Biochemist: The target is an Lrp/AsnC family transcriptional regulator from a Euryarchaeota archaeon; the binder is an antibody Fv. The prefixes H: and L: mark its heavy and light chains, each numbered sequentially. Every structure and binding effect discussed here is computed from models, and none has been tested by experiment.

Target sequence: MLHLTQAFVLINVEKGRVKEVLERLKEVEEVLEVDAVTGAYDIIALVRAPDEEALTRDVLLGKIHNIPGITETSTAIILEV

Starting design: VH: QVQLVQSGAEVKKPGSSVKVSCKASGGSISRMIISWVRQAPGQGLEWMGWIAGYSGRTNYAQKFQGRVIITADESSNTAYMELNSLKSEDTAVYYCAKRGWYYNDSSDSYTLIGESIWGQGTMVTVSS VL: DIVLTQTPLSLPVSLGDQASISCRSSQSLLGYRGESYLHWYLQKPGQSPKLLIYKASNRYSGVPDRFSGSGSGTDFTLKISRVEAEDLGVYFCSQFYNPSLITFGAGTKLELK

Folding the sequences together gives this model.
Amino acid sequence: MLHLTQAFVLINVEKGRVKEVLERLKEVEEVLEVDAVTGAYDIIALVRAPDEEALTRDVLLGKIHNIPGITETSTAIILEV
Amino acid sequence: QVQLVQSGAEVKKPGSSVKVSCKASGGSISRMIISWVRQAPGQGLEWMGWIAGYSGRTNYAQKFQGRVIITADESSNTAYMELNSLKSEDTAVYYCAKRGWYYNDSSDSYTLIGESIWGQGTMVTVSS
Amino acid sequence: DIVLTQTPLSLPVSLGDQASISCRSSQSLLGYRGESYLHWYLQKPGQSPKLLIYKASNRYSGVPDRFSGSGSGTDFTLKISRVEAEDLGVYFCSQFYNPSLITFGAGTKLELK
Repeated sequence: MLHLTQAFVLINVEKGRVKEVLERLKEVEEVLEVDAVTGAYDIIALVRAPDEEALTRDVLLGKIHNIPGITETSTAIILEV
Repeated sequence: QVQLVQSGAEVKKPGSSVKVSCKASGGSISRMIISWVRQAPGQGLEWMGWIAGYSGRTNYAQKFQGRVIITADESSNTAYMELNSLKSEDTAVYYCAKRGWYYNDSSDSYTLIGESIWGQGTMVTVSS
Repeated sequence: DIVLTQTPLSLPVSLGDQASISCRSSQSLLGYRGESYLHWYLQKPGQSPKLLIYKASNRYSGVPDRFSGSGSGTDFTLKISRVEAEDLGVYFCSQFYNPSLITFGAGTKLELK
């Protein structure tokens, strides 16, 4: 059984850029769900990748962090309990 | 409205290569994720791989690793699938398809829905 | 790879019949929110596949309400309450639980008796 690493990526954006960033997140193949939210963050994205290294190196550093308008991210790895 | 239009039917000899094109309209290919899927006569759908137009990153099904090359050209807004070392078993209709999203306006969210837009298909016949 | 097994491979029907098609996954497709990443496509004769149901039970835009999907995790069913001539063709399930390596079931041919 193949075990994928899945995570919530919590994202803050520059004022007025929530919709723009939502659209760019759809271009990331590991992203499955994207929600605009209230509270401490502006966007939550659900991602799934082969492992933690792929998630960090390829998805976060290689793709999500390069989206213009993102000011901050925080990643919560989803634990299988 | 996004549309995918593929190149015309091809007849090839064993051992040769084929390169099928998939031209996008109504959106930029650099903002799409394009899969290639084939279907041999009377058979099911077989996923070959995808390309993320944004990054140029590809992933291939194990069966095609080493024989398939998927590319995208932003200037022509076209994705390509090249299959090398053709055999008679490669006779099939080859489809390109765009990954789709459902937008929920009550919650301002997007969810992945699979391959929502398909090209018309390209018949490739491999015969001696 | 996540393997999808469809049954039956061929389903002969009369117009007006109820039809039921099964898809079983080699591993759970269940997401965090309780939805399953299992989709259904219909390929009519001579046409490209068309998205029918997404995430196991949600009808795509323009799909008639006689189509319904159900199931969760590993076992899924597509039902057609009253088969019409335009429903004939091959039905495929597909998974996007692994968005980097998509797989399809072998297909179920819905055909007239």

The first variant is L:P99F, in CDR-L3. L:Pro99 packs against target Glu30 and Leu32. What happens when a large aromatic ring replaces it?

Structural biologist: Predicted affinity decreases sharply, so the starting design remains the best. The model no longer settles on a reliable placement for the antibody, which leaves no new contacts to read. Phenylalanine is bulkier and lacks proline's rigid backbone; either difference could be to blame.

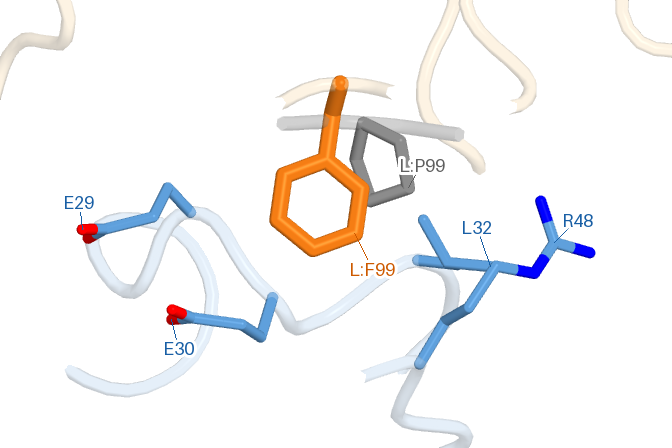
Close-up of L:P99F near target Glu29, Glu30, Leu32 and Arg48, with the old side chain in gray, the new one in orange and the target's residues in blue. Dashes in these pictures mark polar contacts in a single prediction; the text goes by what most predictions agree on, which may be fewer bonds.

Biochemist: Next is H:Y54S, in CDR-H2. H:Tyr54 lies over target Arg24 and Glu27. What does a small polar residue do there?

Structural biologist: This change is predicted to be helpful, and the variant becomes the best design so far. H:Ser54 still packs on target Glu27 but gives up Arg24. Elsewhere, H:Trp101 loses its hydrogen bond to the backbone of target Lys26. Fewer contacts don't explain a gain; perhaps a small polar side chain simply sits more easily on this charged surface.

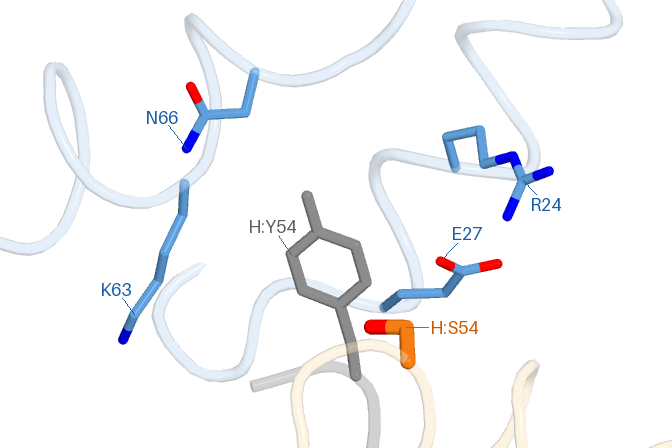
Close-up of H:Y54S with target Arg24, Glu27, Lys63 and Asn66.

Biochemist: With H:Ser54 in place, consider L:Y37L in CDR-L1. L:Tyr37 packs on target Leu32 and hydrogen-bonds to target Glu33. Can leucine stand in?

Structural biologist: The model says no: a large drop in predicted affinity, and no dependable pose. The best design so far keeps its tyrosine. Leucine is hydrophobic but can't hydrogen-bond to Glu33 through its side chain, and it has no aromatic ring. This variant can't tell us which loss matters more.

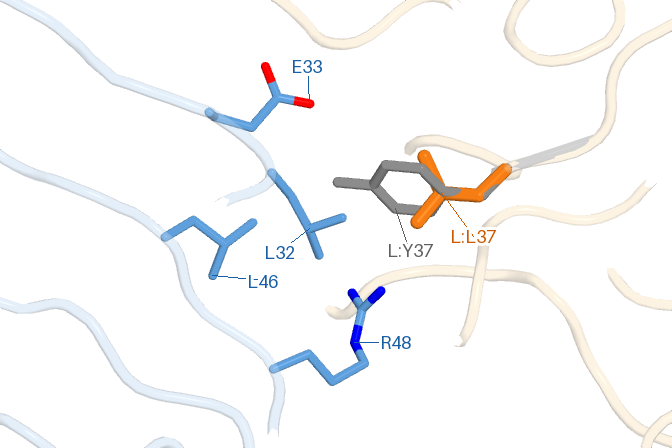
Close-up of L:Y37L, the variant laid onto the earlier design's pose, with target Leu32, Glu33, Leu46 and Arg48.

Biochemist: L:Y97F removes a hydroxyl in CDR-L3. L:Tyr97 packs on target Leu4 and Arg48, and its backbone hydrogen-bonds to Arg48. Does the hydroxyl count?

Structural biologist: Apparently not. Predicted affinity stays about level, and the best design so far is unchanged. L:Phe97 keeps both packing contacts and the backbone hydrogen bond, although L:Gln27 stops packing on target Leu2. The aromatic ring and backbone probably do the work here.

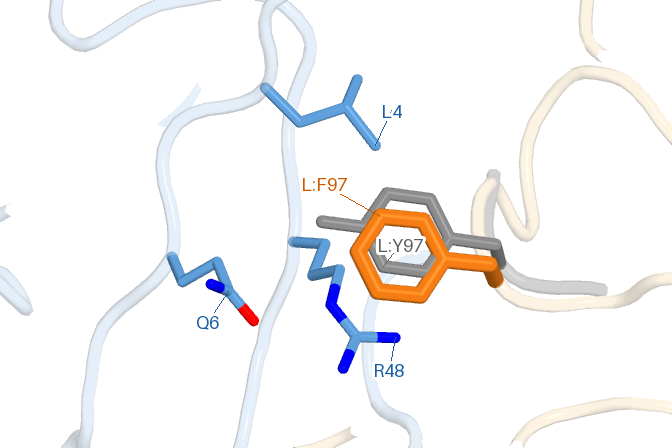
Close-up of L:Y97F with target Leu4, Gln6 and Arg48.

Biochemist: In CDR-H1, H:Ser30 only grazes target Glu27. What about H:S30E, which adds a negative charge?

Structural biologist: It is predicted to be harmless, with no advantage to carry forward. H:Glu30 makes no lasting contact with the target. The position seems to lie at the margin of the interface, where a new charge has little to act on.

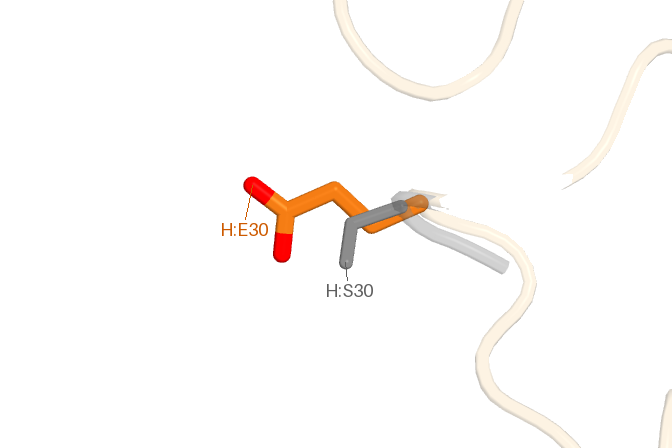
Close-up of H:S30E, with no target residue close enough to be drawn.

Biochemist: H:W101V shrinks a large CDR-H3 side chain. H:Trp101 covers target Lys26, Val31 and Leu32. How does valine do?

Structural biologist: Predicted affinity decreases, plainly though not drastically, and the tryptophan stays. H:Val101 just reaches target Lys26. Nearby, H:Tyr110 swaps its contacts with target Glu23 for hydrogen bonds to the backbone of Leu25 and Lys26, while H:Leu112 no longer packs on Leu32. The likely reason is lost hydrophobic surface, which the new hydrogen bonds don't make good.

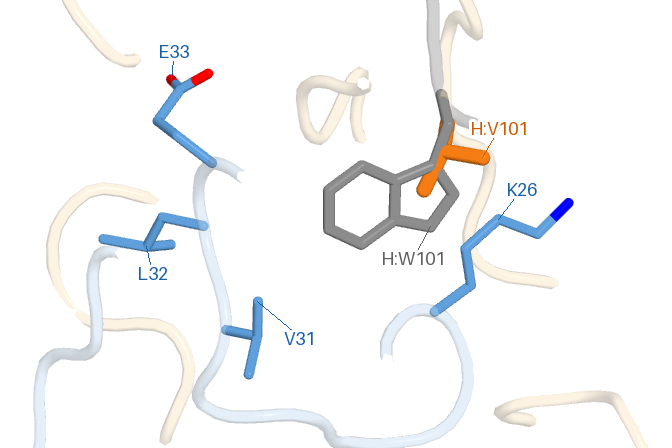
Close-up of H:W101V with target Lys26, Val31, Leu32 and Glu33.

Biochemist: In CDR-H2, H:Trp50 packs on target Glu29. The variant is H:W50H. Is a smaller, more polar ring enough?

Structural biologist: More than enough: predicted affinity increases, and H:His50 joins H:Ser54 in the best design so far. Histidine still packs on target Glu29. H:Arg57 also forms a salt bridge with target Asp58, while L:Gln27 loses its packing on Leu2. Histidine may suit an acidic neighbor better than tryptophan does.

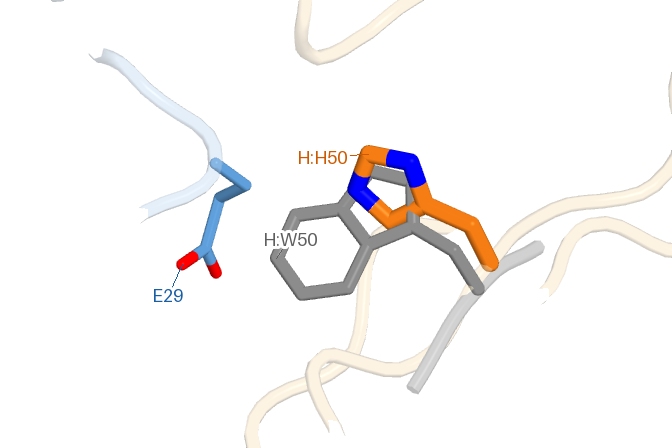
Close-up of H:W50H with target Glu29.

Biochemist: H:Ser109, in CDR-H3, packs on target Asp35. What follows from H:S109E?

Structural biologist: It is predicted to be very harmful, so serine is retained. The antibody shifts on the target, H:Glu109 finds no stable partner, and H:Tyr110 loses its hydrogen bond to target Glu23. Placing a longer, negatively charged side chain beside Asp35 probably causes repulsion.

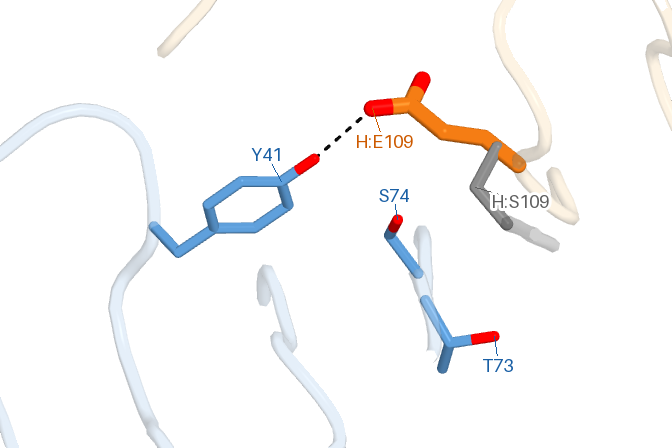
Close-up of H:S109E, the old binder laid onto the new pose, with target Tyr41, Thr73 and Ser74.

Biochemist: Its neighbor H:Tyr110 packs on target Leu22, Glu23 and Lys26, hydrogen-bonds to Glu23, and pairs backbone to backbone with Val34. H:Y110F removes only the hydroxyl. Does that matter?

Structural biologist: Very much, by this estimate. Predicted affinity decreases sharply and the model loses confidence in the pose, so the best design so far stands. Phenylalanine keeps the ring but can't make the side-chain hydrogen bond to Glu23, which makes that bond the likeliest loss.

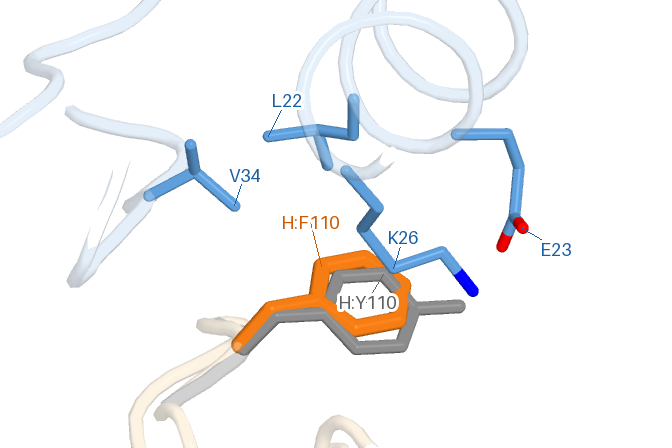
Close-up of H:Y110F, the variant laid onto the earlier design's pose, with target Leu22, Glu23, Lys26 and Val34.

Biochemist: Back to L:Pro99, which still packs on target Glu30 and Leu32. This time the variant is L:P99L. Does a flexible hydrophobic residue work?

Structural biologist: No, another steep predicted loss, and proline remains. The antibody moves, leaving L:Leu99 with only a glancing contact to target Ile70. Since leucine is itself hydrophobic, greasiness alone doesn't seem to be what this position needs.

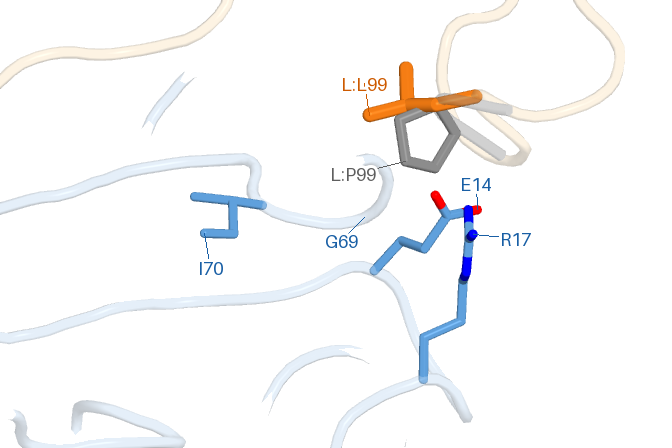
Close-up of L:P99L, the old binder laid onto the new pose, with target Glu14, Arg17, Gly69 and Ile70.

Biochemist: H:Arg99 in CDR-H3 hydrogen-bonds through its side chain to the backbone of target Glu29. Can H:R99K preserve that?

Structural biologist: It can, and predicted affinity hardly moves. H:Lys99 makes the same hydrogen bond, consistent with a shared positive charge and ability to hydrogen-bond. With nothing gained, arginine stays in the best design so far.

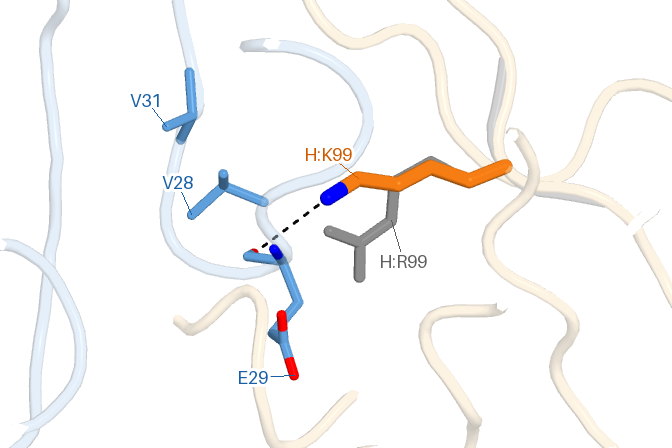
Close-up of H:R99K with target Val28, Glu29 and Val31.

Biochemist: H:Ile33, in CDR-H1, packs on target Glu27 and Glu29. What if H:I33W makes it much larger?

Structural biologist: Predicted affinity falls steeply, so isoleucine is kept, yet the contact list looks richer. H:Trp33 keeps the packing and adds a hydrogen bond to the backbone of Glu27; H:His50, H:Asn59 and L:Ser100 each gain one to Glu29. The one listed loss is H:Arg31's packing on Arg24. The contacts don't explain the result, though tryptophan's bulk may strain the fit.

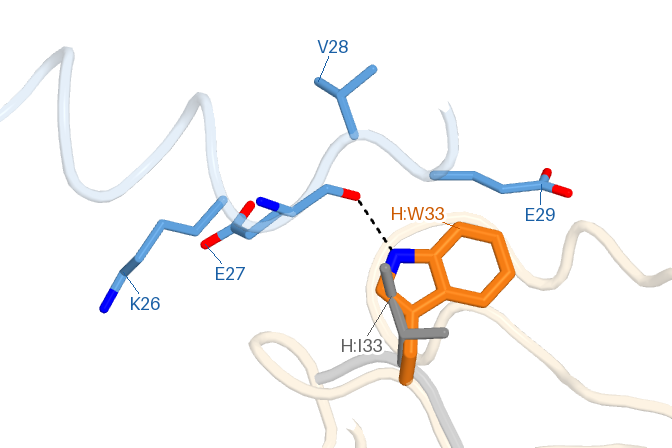
Close-up of H:I33W with target Lys26, Glu27, Val28 and Glu29.

Biochemist: H:Arg31, also in CDR-H1, forms a salt bridge with target Glu27 and packs on it, but also packs on Arg24, a like charge. How does H:R31K compare?

Structural biologist: The two are nearly equivalent: the change is predicted to be harmless, and the best design so far keeps arginine. H:Lys31 still packs on Glu27, but the salt bridge and the Arg24 contact no longer appear. Keeping a positive charge near Glu27 may be sufficient.

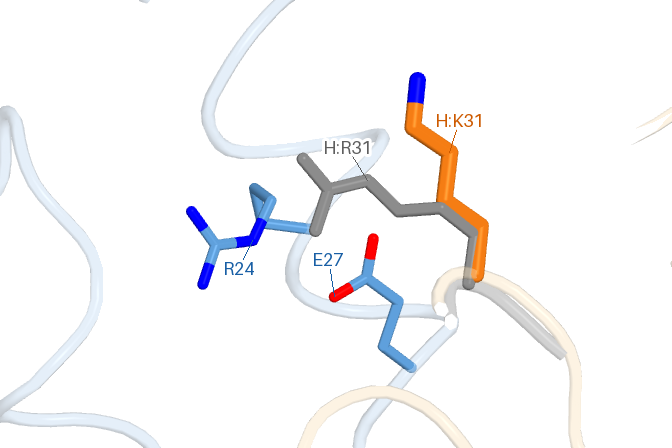
Close-up of H:R31K with target Arg24 and Glu27.

Biochemist: Now H:Ile33 in the other direction, with H:I33S. Isoleucine's packing on target Glu27 and Glu29 is at stake. Does a small polar residue fit?

Structural biologist: It is predicted to be severely harmful, and isoleucine stays again. H:Ser33 has only a faint contact with Glu27. H:Asn59 gains a hydrogen bond to Glu29, while H:Arg31 stops packing on Arg24. Serine probably offers too little hydrophobic surface, just as tryptophan may offer too much bulk.

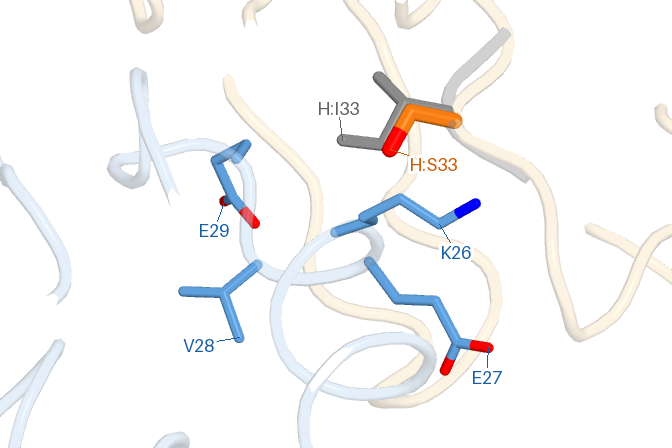
Close-up of H:I33S with target Lys26, Glu27, Val28 and Glu29.

Biochemist: L:P99A trims the same proline that packs on target Glu30 and Leu32. Is a small residue tolerated?

Structural biologist: Not in the model: predicted affinity drops heavily, and proline is retained. The antibody takes up a different pose, with the backbone of L:Ala99 hydrogen-bonded to target Glu14. Phenylalanine, leucine and alanine differ widely in size, but all lack proline's ring-locked backbone, so that rigidity is the likeliest common factor.

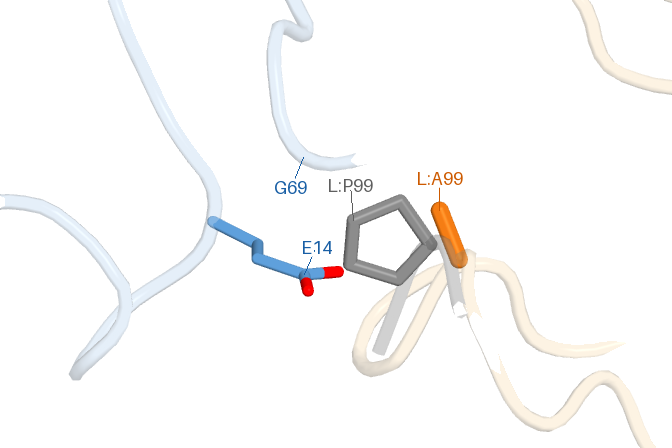
Close-up of L:P99A, the old binder laid onto the new pose, with target Glu14 and Gly69.

Biochemist: H:Arg57, in CDR-H2, has a salt bridge with target Asp58 but packs on Lys63, a like charge. What does H:R57S do?

Structural biologist: Predicted affinity increases, and H:Ser57 enters the best design so far alongside H:Ser54 and H:His50. The salt bridge goes, but serine hydrogen-bonds to both Glu29 and Lys63 on the target. Relief from the repulsion with Lys63 may outweigh the lost attraction to Asp58.

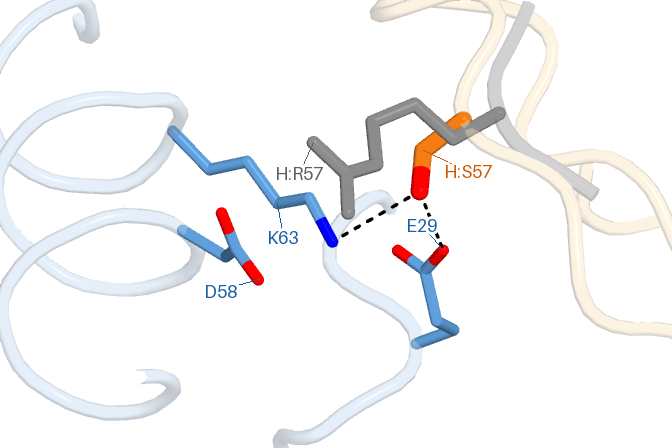
Close-up of H:R57S with target Glu29, Asp58 and Lys63.

Biochemist: L:Tyr32, in CDR-L1, packs on target Phe8 and Ile78. Can L:Y32V hold that patch?

Structural biologist: It does, with no real difference in predicted affinity, so tyrosine stays. L:Val32 packs on Phe8 and Ile78 and also reaches Leu46. On this greasy patch, a hydrophobic side chain seems to suffice without an aromatic ring.

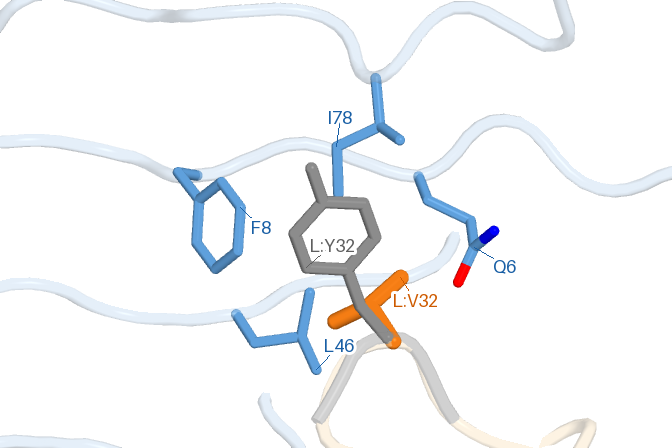
Close-up of L:Y32V with target Gln6, Phe8, Leu46 and Ile78.

Biochemist: Which design finishes as the overall best?

Structural biologist: The one carrying H:Y54S + H:W50H + H:R57S. Its predicted affinity is far above the starting design's, and its modeled interface is confident.

Final design: VH: QVQLVQSGAEVKKPGSSVKVSCKASGGSISRMIISWVRQAPGQGLEWMGHIAGSSGSTNYAQKFQGRVIITADESSNTAYMELNSLKSEDTAVYYCAKRGWYYNDSSDSYTLIGESIWGQGTMVTVSS VL: DIVLTQTPLSLPVSLGDQASISCRSSQSLLGYRGESYLHWYLQKPGQSPKLLIYKASNRYSGVPDRFSGSGSGTDFTLKISRVEAEDLGVYFCSQFYNPSLITFGAGTKLELK

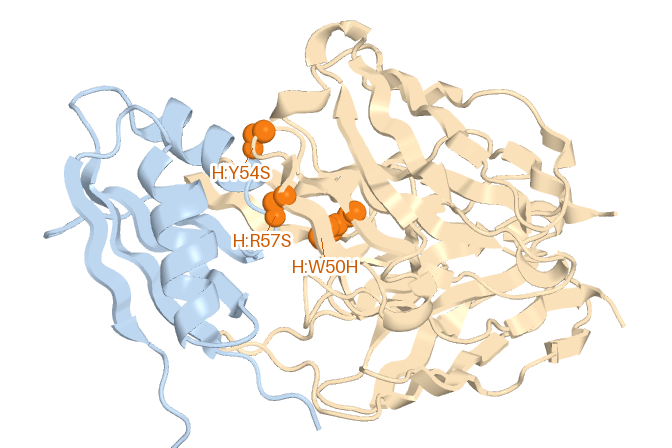
The whole final complex, with the target in pale blue, the binder in pale orange and the side chains that differ from the start as orange spheres.

Biochemist: So what does this target want from a binder?

Structural biologist: The predictions favor keeping L:Pro99, where all three replacements fail, and a mid-sized hydrophobic at H:33, where both serine and tryptophan do badly. They favor tyrosine at H:110, hydroxyl included, and at L:37, where leucine fails. H:101 wants broad hydrophobic cover over target Lys26, Val31 and Leu32; valine is too little.

In CDR-H2, smaller polar residues do better: serine at H:54 and H:57, histidine at H:50. Each helps when added singly, though the reasons remain inferences. Near the target's acidic Glu27 and Glu29, positive residues serve at H:31 and H:99, with arginine and lysine about equal. L:97 accepts phenylalanine and L:32 accepts valine, so neither needs its tyrosine hydroxyl.

What to avoid is a negative charge at H:109, beside target Asp35, and probably a positive one at H:57, beside Lys63. H:30 offers little leverage, at least for glutamate. Finally, L:Arg33 and L:Lys55 form modeled salt bridges with target Asp35 and Glu33. They look worth keeping, but no variant here tests them.